The target is a bacterial DUF1232 domain-containing protein.

Target sequence: MDKTKEYANHFQKWIDNYADDTRVIMAVAQDSKLPAEFRRLAIGTLNYNLKQLDLIPDFYTPVGLIDDAMIIRVFARLTLDDAIQMSDDRIKRRLVQMAEEDAVLQEFCGEVLYNALVKYVKAQPDRKVRQRDAKIVMDNPSIMKEFMDDLELEIRGYEGSIIENHEEVIKDLKSFLKLKLVG

Starting minibinder sequence: DKRERSIVAIARAHDIAQDQEDNGGSDEEEAEAEMDKLLAEAIALGNPKFLKIAERLYDIFKDILRKRRAQ

Backbone model:
């Protein structure tokens, strides 16, 4: 079996876990005892989920649901050193697992595309979505609450999708990512 | 390959709409002209799924411009 089915199976599991994974990152964002840069990157990653026009539009299903899951894994890989220091074992285990899952992305993307994706993720904390960037969210408790309420609505409205045509979806995903991130 | 051309058209349309949302865009008239061209291309390519996506991107783009012009 070629790698197409393997990637589709991984991505299916990731989009199935969207709500739980997002809530793990929400816990990082809200924990004022964690390192500021860990929280900043967590908020940027979450803010991406609230953006109407993200890397791949969500209404381009299922392809557009996979990019949210990819961004989360890149975040987890970038912040692995912080995650292993956490005292909450449940949150730590899930973050570490997502960081390990990023290896699938590195293989899938190859070096050029993966490096472009990492750069894109690192830029997210500085982008404003709904008039909020990571600094605004971290500095203002009332805005943090508004941010979390918005994220909860996204999670409640999340329907997911089944990846039915593996070859088509994997090809479309890679083509779209290359066009958006590498040009 | 018609499928690949459809994906290229959609990715470009998405770039244009995203630029207007993120950065305010540098030339709304030029962006409108290119978006109109990309929608026409999606229609001509004839894939119903990609046409639906292109139409939704077009509507989002126009809404962004409408809201900005109302400021």
């Amino acid at each position: 079996m070629d790698k197409t089915k393997e990637y589709a199976n991984h991505f299916q599991k990731w989009i199935d876990n969207y709500a739980d994974d997002t809530r793990v990152i929400m816990a990082v964002a809200q924990d004022s005892k964690l390192p500021a840069e860990f929280r900043r990157l967590a908020i940027g990653t979450l803010n991406y989920n609230l953006k109407q026009l993200d890397l791949i539009p969500d209404f381009y299903t299922p392809v557009g649901l996979i990019d949210d899951a990819m961004i989360i894994r890149v975040f987890a890989r970038l912040t692995l050193d912080d995650a292993i220091q956490m005292s909450d074992d449940r949150i730590k285990r899930r973050l570490v697992q997502m960081a390990e899952e990023d290896a699938v992305l590195q293989e899938f993307c190859g070096e050029v595309l993966y490096n472009a994706l990492v750069k894109y993720v690192k830029a997210q904390p500085d982008r404003k979505v709904r008039q909020r960037d990571a600094k605004i969210v971290m500095d203002n408790p009332s805005i943090m609450k508004e941010f979390m309420d918005d994220l909860e609505l996204e999670i409640r409205g999340y329907e997911g999708s089944i990846i039915e045509n593996h070859e088509e979806v994997i090809k479309d995903l890679k083509s779209f990512l290359k066009l958006k991130l590498v040009g | 390959d018609k499928r690949e051309r459809s994906i290229v058209a959609i990715a470009r349309a998405h770039d244009i709409a995203q630029d207007q949302e993120d950065n305010g865009g540098s030339d709304e008239e030029e962006a409108e002209a290119e978006m109109d061209k990309l929608l026409a291309e999606a229609i001509a390519l004839g894939n119903p799924k990609f046409l639906k996506i292109a139409e939704r991107l077009y509507d989002i783009f126009k809404d962004i411009l409408r809201k900005r012009r109302a400021q």

Every structure here, and every gain, loss or tie, is computed rather than measured.

## Candidate 1

Problem: Binder I53, on helix 3, packs against target F59 and Y60, while binder I64 grazes target L53. What follows from I53->F with I64->M?

Solution: The pair scores below the incumbent, the best design so far. Both new residues keep the old partners, though binder D15 stops packing on target K180. Neither edit can be blamed individually.

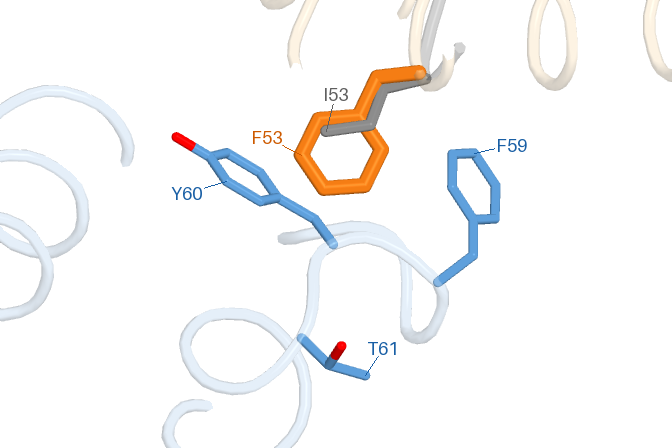
I53->F beside target F59, Y60 and T61, with the old side chain gray, the new one orange and target residues blue. Each close-up shows one of several predicted models, with close polar atoms joined by dashes; some don't hold up in repeat predictions, and the text doesn't count them.

## Candidate 2

Problem: On helix 1, binder Q18 hydrogen-bonds to target K180 and the backbone of L53 and D54. Binder E21 salt-bridges target K51 and touches L53. How do Q18->M and E21->D fare together?

Solution: They are expected to hurt. M18 packs on L53 without the hydrogen bonds, and the shorter D21 loses the salt bridge. Binder I7, H14 and D15 also shed contacts, so the cause is hard to place.

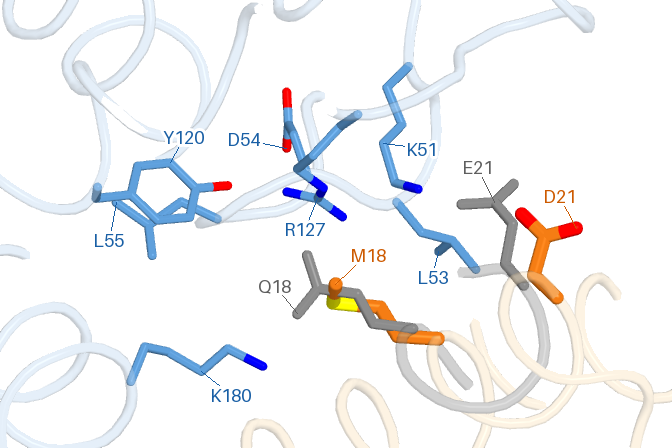
Q18->M and E21->D near target K51, L53, D54 and K180.

## Candidate 3

Problem: Binder R3, on helix 1, salt-bridges target E168 and D172. What if R3->K accompanies Q18->M, which again removes the hydrogen-bonding glutamine?

Solution: This combination is predicted to be damaging. K3 preserves the salt bridges, M18 only packs on target L53, and binder I7 loses target F176. Q18->M is a suspect, but is never tested alone.

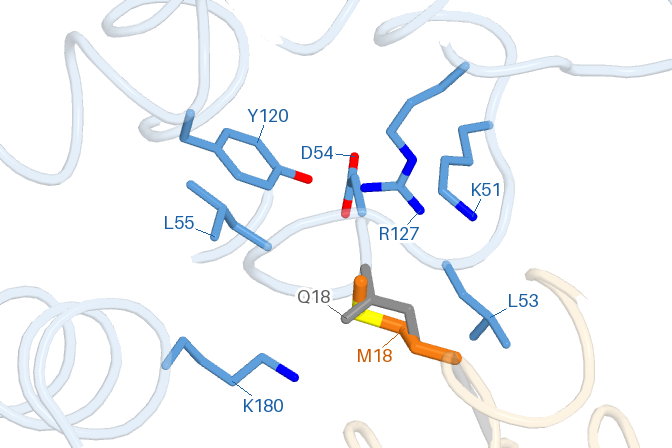
Q18->M near target L53, D54 and K180.

## Candidate 4

Problem: Binder I7, on helix 1, rests against target D172 and F176. What does I7->M do?

Solution: It scores above the incumbent and is carried forward. M7 keeps both partners and adds target S175 and L179. Its longer, flexible side chain probably covers more of the target helix, outweighing lost packing between binder D15 and target K180.

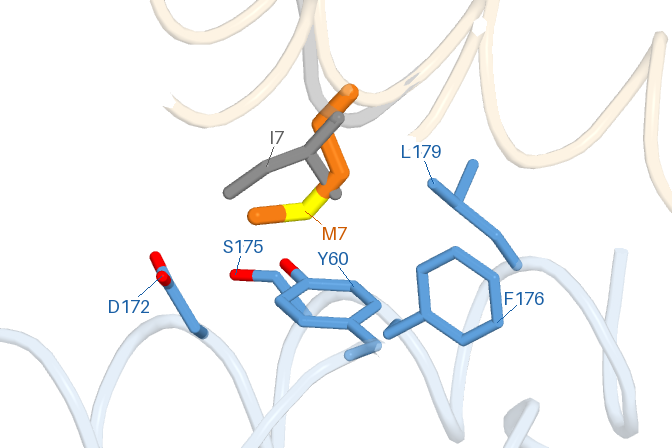
I7->M beside target D172, S175, F176 and L179.

## Candidate 5

Problem: Binder F50, on helix 3, packs against target Y60. How does F50->K compare?

Solution: The edit is expected to hurt. K50 salt-bridges target D172, but the aromatic contact goes, and binder R3 leaves target E168 to sit near positively charged K171. With arginine at position 3, that repulsion may help offset the new bridge.

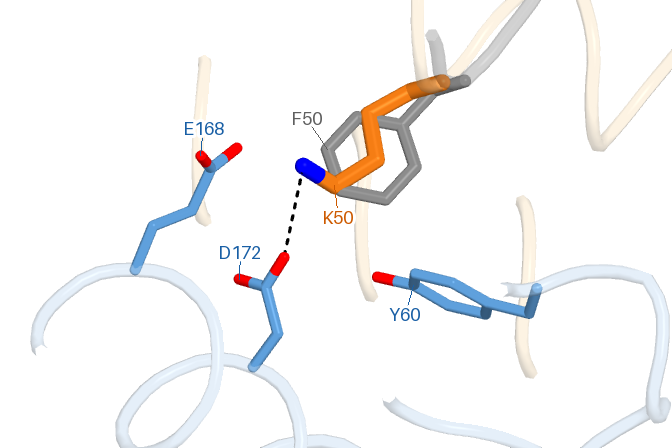
F50->K near target Y60, E168 and D172.

## Candidate 6

Problem: Binder L57, on helix 3, contacts target F59. What is the effect of L57->F?

Solution: It scores far below the incumbent. F57 touches target L53 and P57 as well as F59, while binder Q18 loses its hydrogen bond to the target D54 backbone. The ring may crowd this loop, so extra contacts need not mean a better fit.

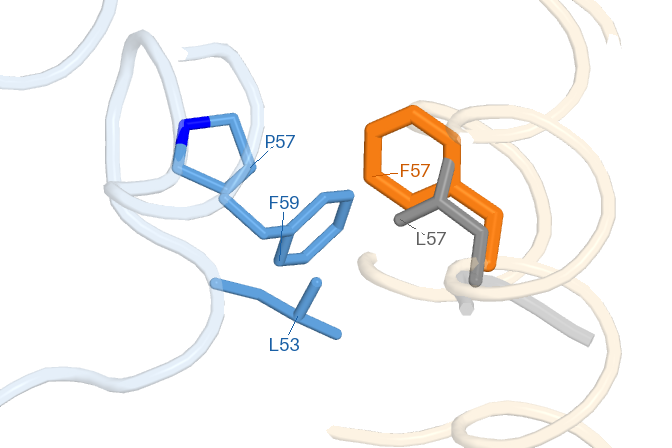
L57->F beside target L53, P57 and F59.

## Candidate 7

Problem: Binder I53 lies against target F59 and Y60. What happens with I53->W?

Solution: The prediction is that it hurts. W53 keeps only Y60, and binder I10 and H14 lose contacts too. A bulky ring may unsettle the fit, which would also be consistent with the earlier I53->F pair.

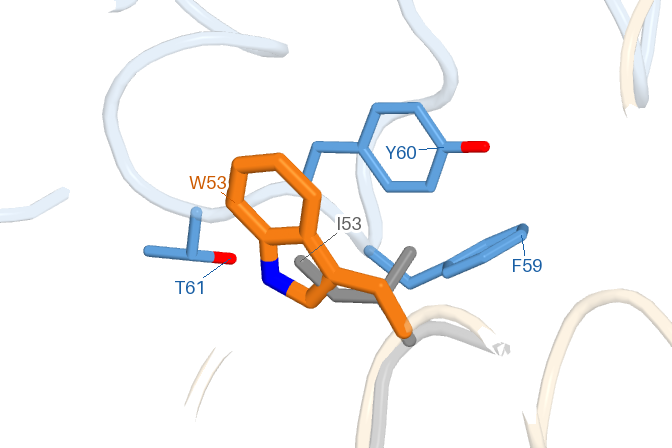
I53->W near target F59, Y60 and T61.

## Candidate 8

Problem: Binder I10, on helix 1, packs against target F176. How does I10->E fare?

Solution: It is predicted to be severely damaging, and the binder cannot be placed reliably. The new contacts are therefore unknown, but burying a charge beside an aromatic ring is a plausible cost.

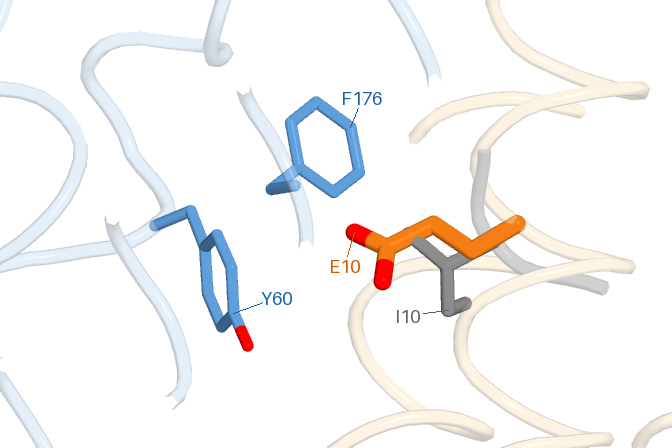
I10->E with target Y60 and F176.

## Candidate 9

Problem: Binder V8, on helix 1, touches target L179, and binder R56, on helix 3, touches target F59. What comes of V8->R with R56->L?

Solution: Together they score below the incumbent. Each keeps its partner, so the contacts neither explain the drop nor identify the edit responsible.

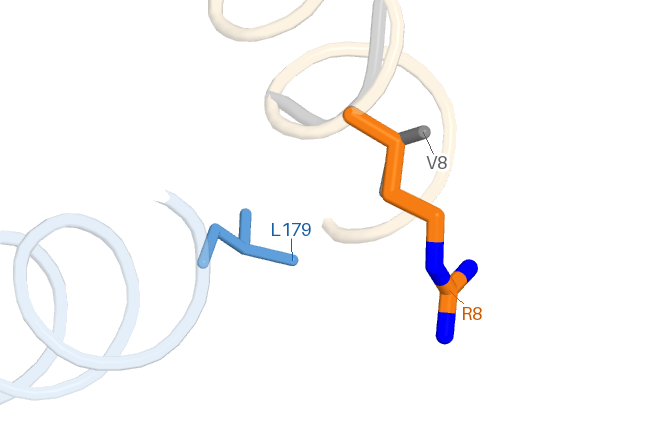
V8->R beside target L179.

## Candidate 10

Problem: Binder A17, on helix 1, makes only faint contact with target L53. What does A17->I bring?

Solution: It is expected to hurt. I17 packs on L53, but binder Q18 loses its bonds to target D54 and K180, and binder E21 its bridge to target K51. The added bulk probably pushes these partners apart.

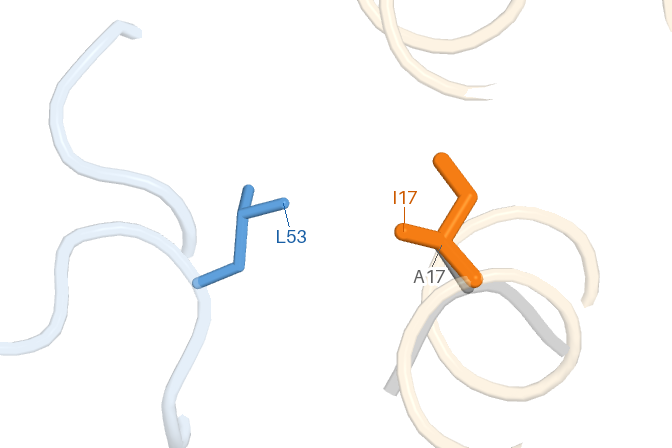
A17->I beside target L53.

## Candidate 11

Problem: Binder A11, on helix 1, faces target F176 and L179. How does A11->V compare?

Solution: This edit is predicted to be advantageous and joins I7->M in the incumbent. V11 also reaches target K180, probably filling spare room. Nearby, binder M7 trades target S175 and L179 for Y60, and binder I10 loses target F176.

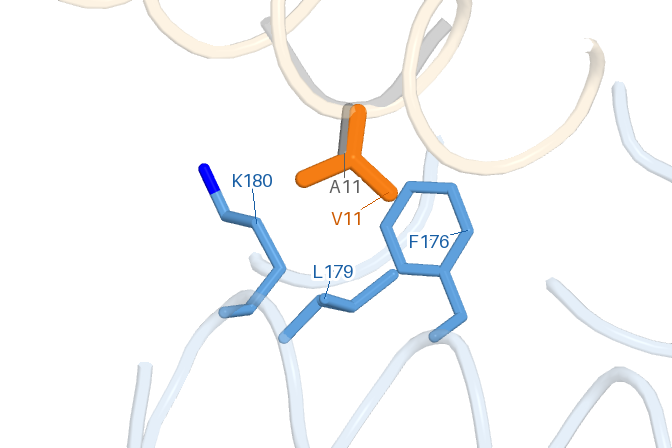
A11->V beside target F176, L179 and K180.

## Candidate 12

Problem: Binder Q18 now packs on target L53 besides hydrogen-bonding to the loop backbone and K180. What follows from Q18->I?

Solution: It is predicted to be tolerated, scoring about level, and the incumbent stays. I18 retains only the L53 packing, while binder M7 and I10 regain contacts along the target helix. These may compensate, so the hydrogen bonds appear dispensable in this setting.

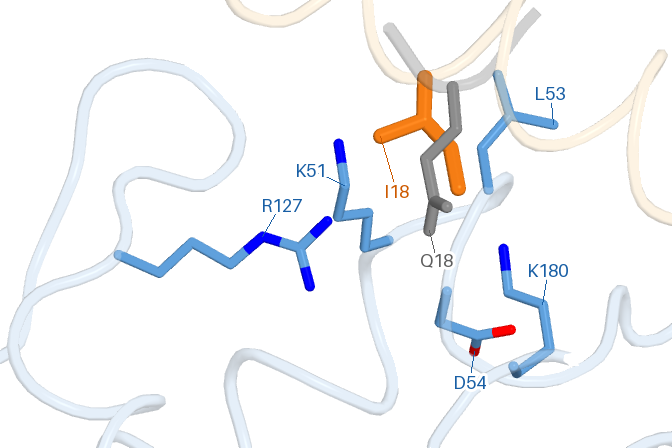
Q18->I near target L53, D54 and K180.

## Candidate 13

Problem: Binder L57 sits against target F59. What does L57->K do?

Solution: The candidate falls far below the incumbent, with no trustworthy model of the complex. Taken with L57->F, this suggests that the site needs both leucine's modest size and its nonpolar character.

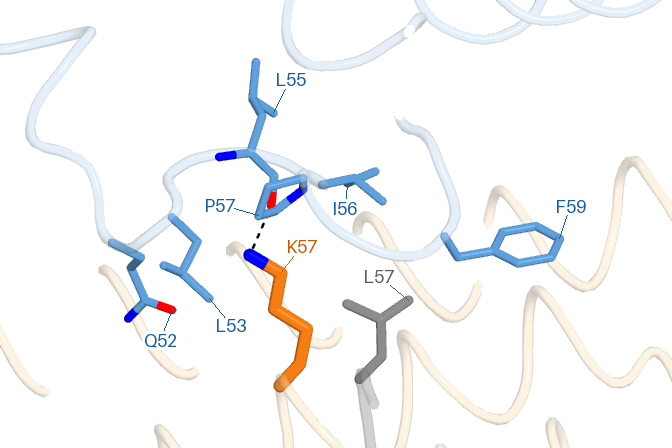
L57->K with target L53, P57 and F59.

## Candidate 14

Problem: Binder E21 salt-bridges target K51 and packs on L53. What is the effect of E21->Q?

Solution: Little change is predicted, and E21 is retained. Q21 keeps the packing and swaps the bridge for a hydrogen bond to the target L53 backbone. Reach may matter more than charge, consistent with the earlier pair containing the shorter D21.

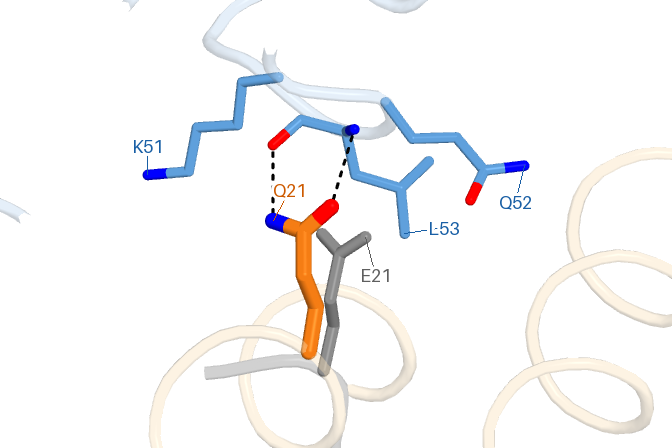
E21->Q near target K51, Q52 and L53.

## Candidate 15

Problem: Binder R3 salt-bridges target E168 and D172, and binder F50 packs on target Y60. How do R3->Y and F50->K fare together?

Solution: They are expected to help, and both are kept. Y3 packs on target K171 and S175 and hydrogen-bonds to D172 and the K171 backbone. K50 again bridges D172, while binder M7 and K49 leave target Y60. Removing R3 may avoid the repulsion seen with F50->K alone, but R3->Y is never isolated and the incumbent has since gained V11.

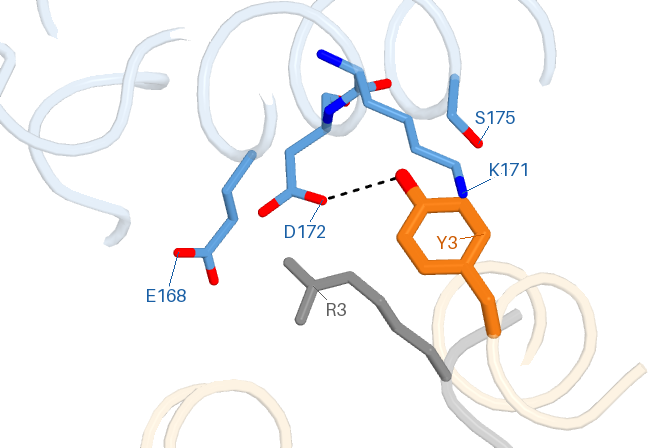
R3->Y near target E168, K171, D172 and S175.

## What the predictions favor

The best design carries R3->Y, I7->M, A11->V and F50->K. It scores far above the start, with a confidently predicted interface.

Final sequence: DKYERSMVAIVRAHDIAQDQEDNGGSDEEEAEAEMDKLLAEAIALGNPKKLKIAERLYDIFKDILRKRRAQ

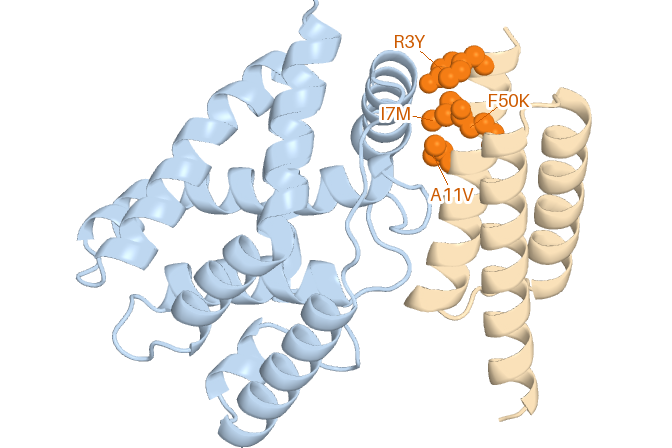
The final complex, with the target pale blue, the binder pale orange and the changed side chains as orange spheres.

Against the target helix bearing F176 and L179, the predictions favor nonpolar binder residues: flexible M7, and compact V8 and V11. Binder position 10 is best left hydrophobic, even though I10 makes no direct contact in the final model. Against the target loop bearing F59 and Y60, they favor aliphatic I53 and L57, with I60 packing alongside.

Polar contacts surround this core. Binder H14, D15 and Q18 engage target K180, binder D22 pairs with target K51 and R127, and binder K49 with target E168. Position 18 also accepts isoleucine, and position 21 takes glutamate or glutamine. Near target D172, binder K50 is favored alongside Y3, but not alongside R3.

The predictions argue against glutamate at binder position 10, lysine at 57, large aromatic rings at 53 or 57, and added bulk at 17.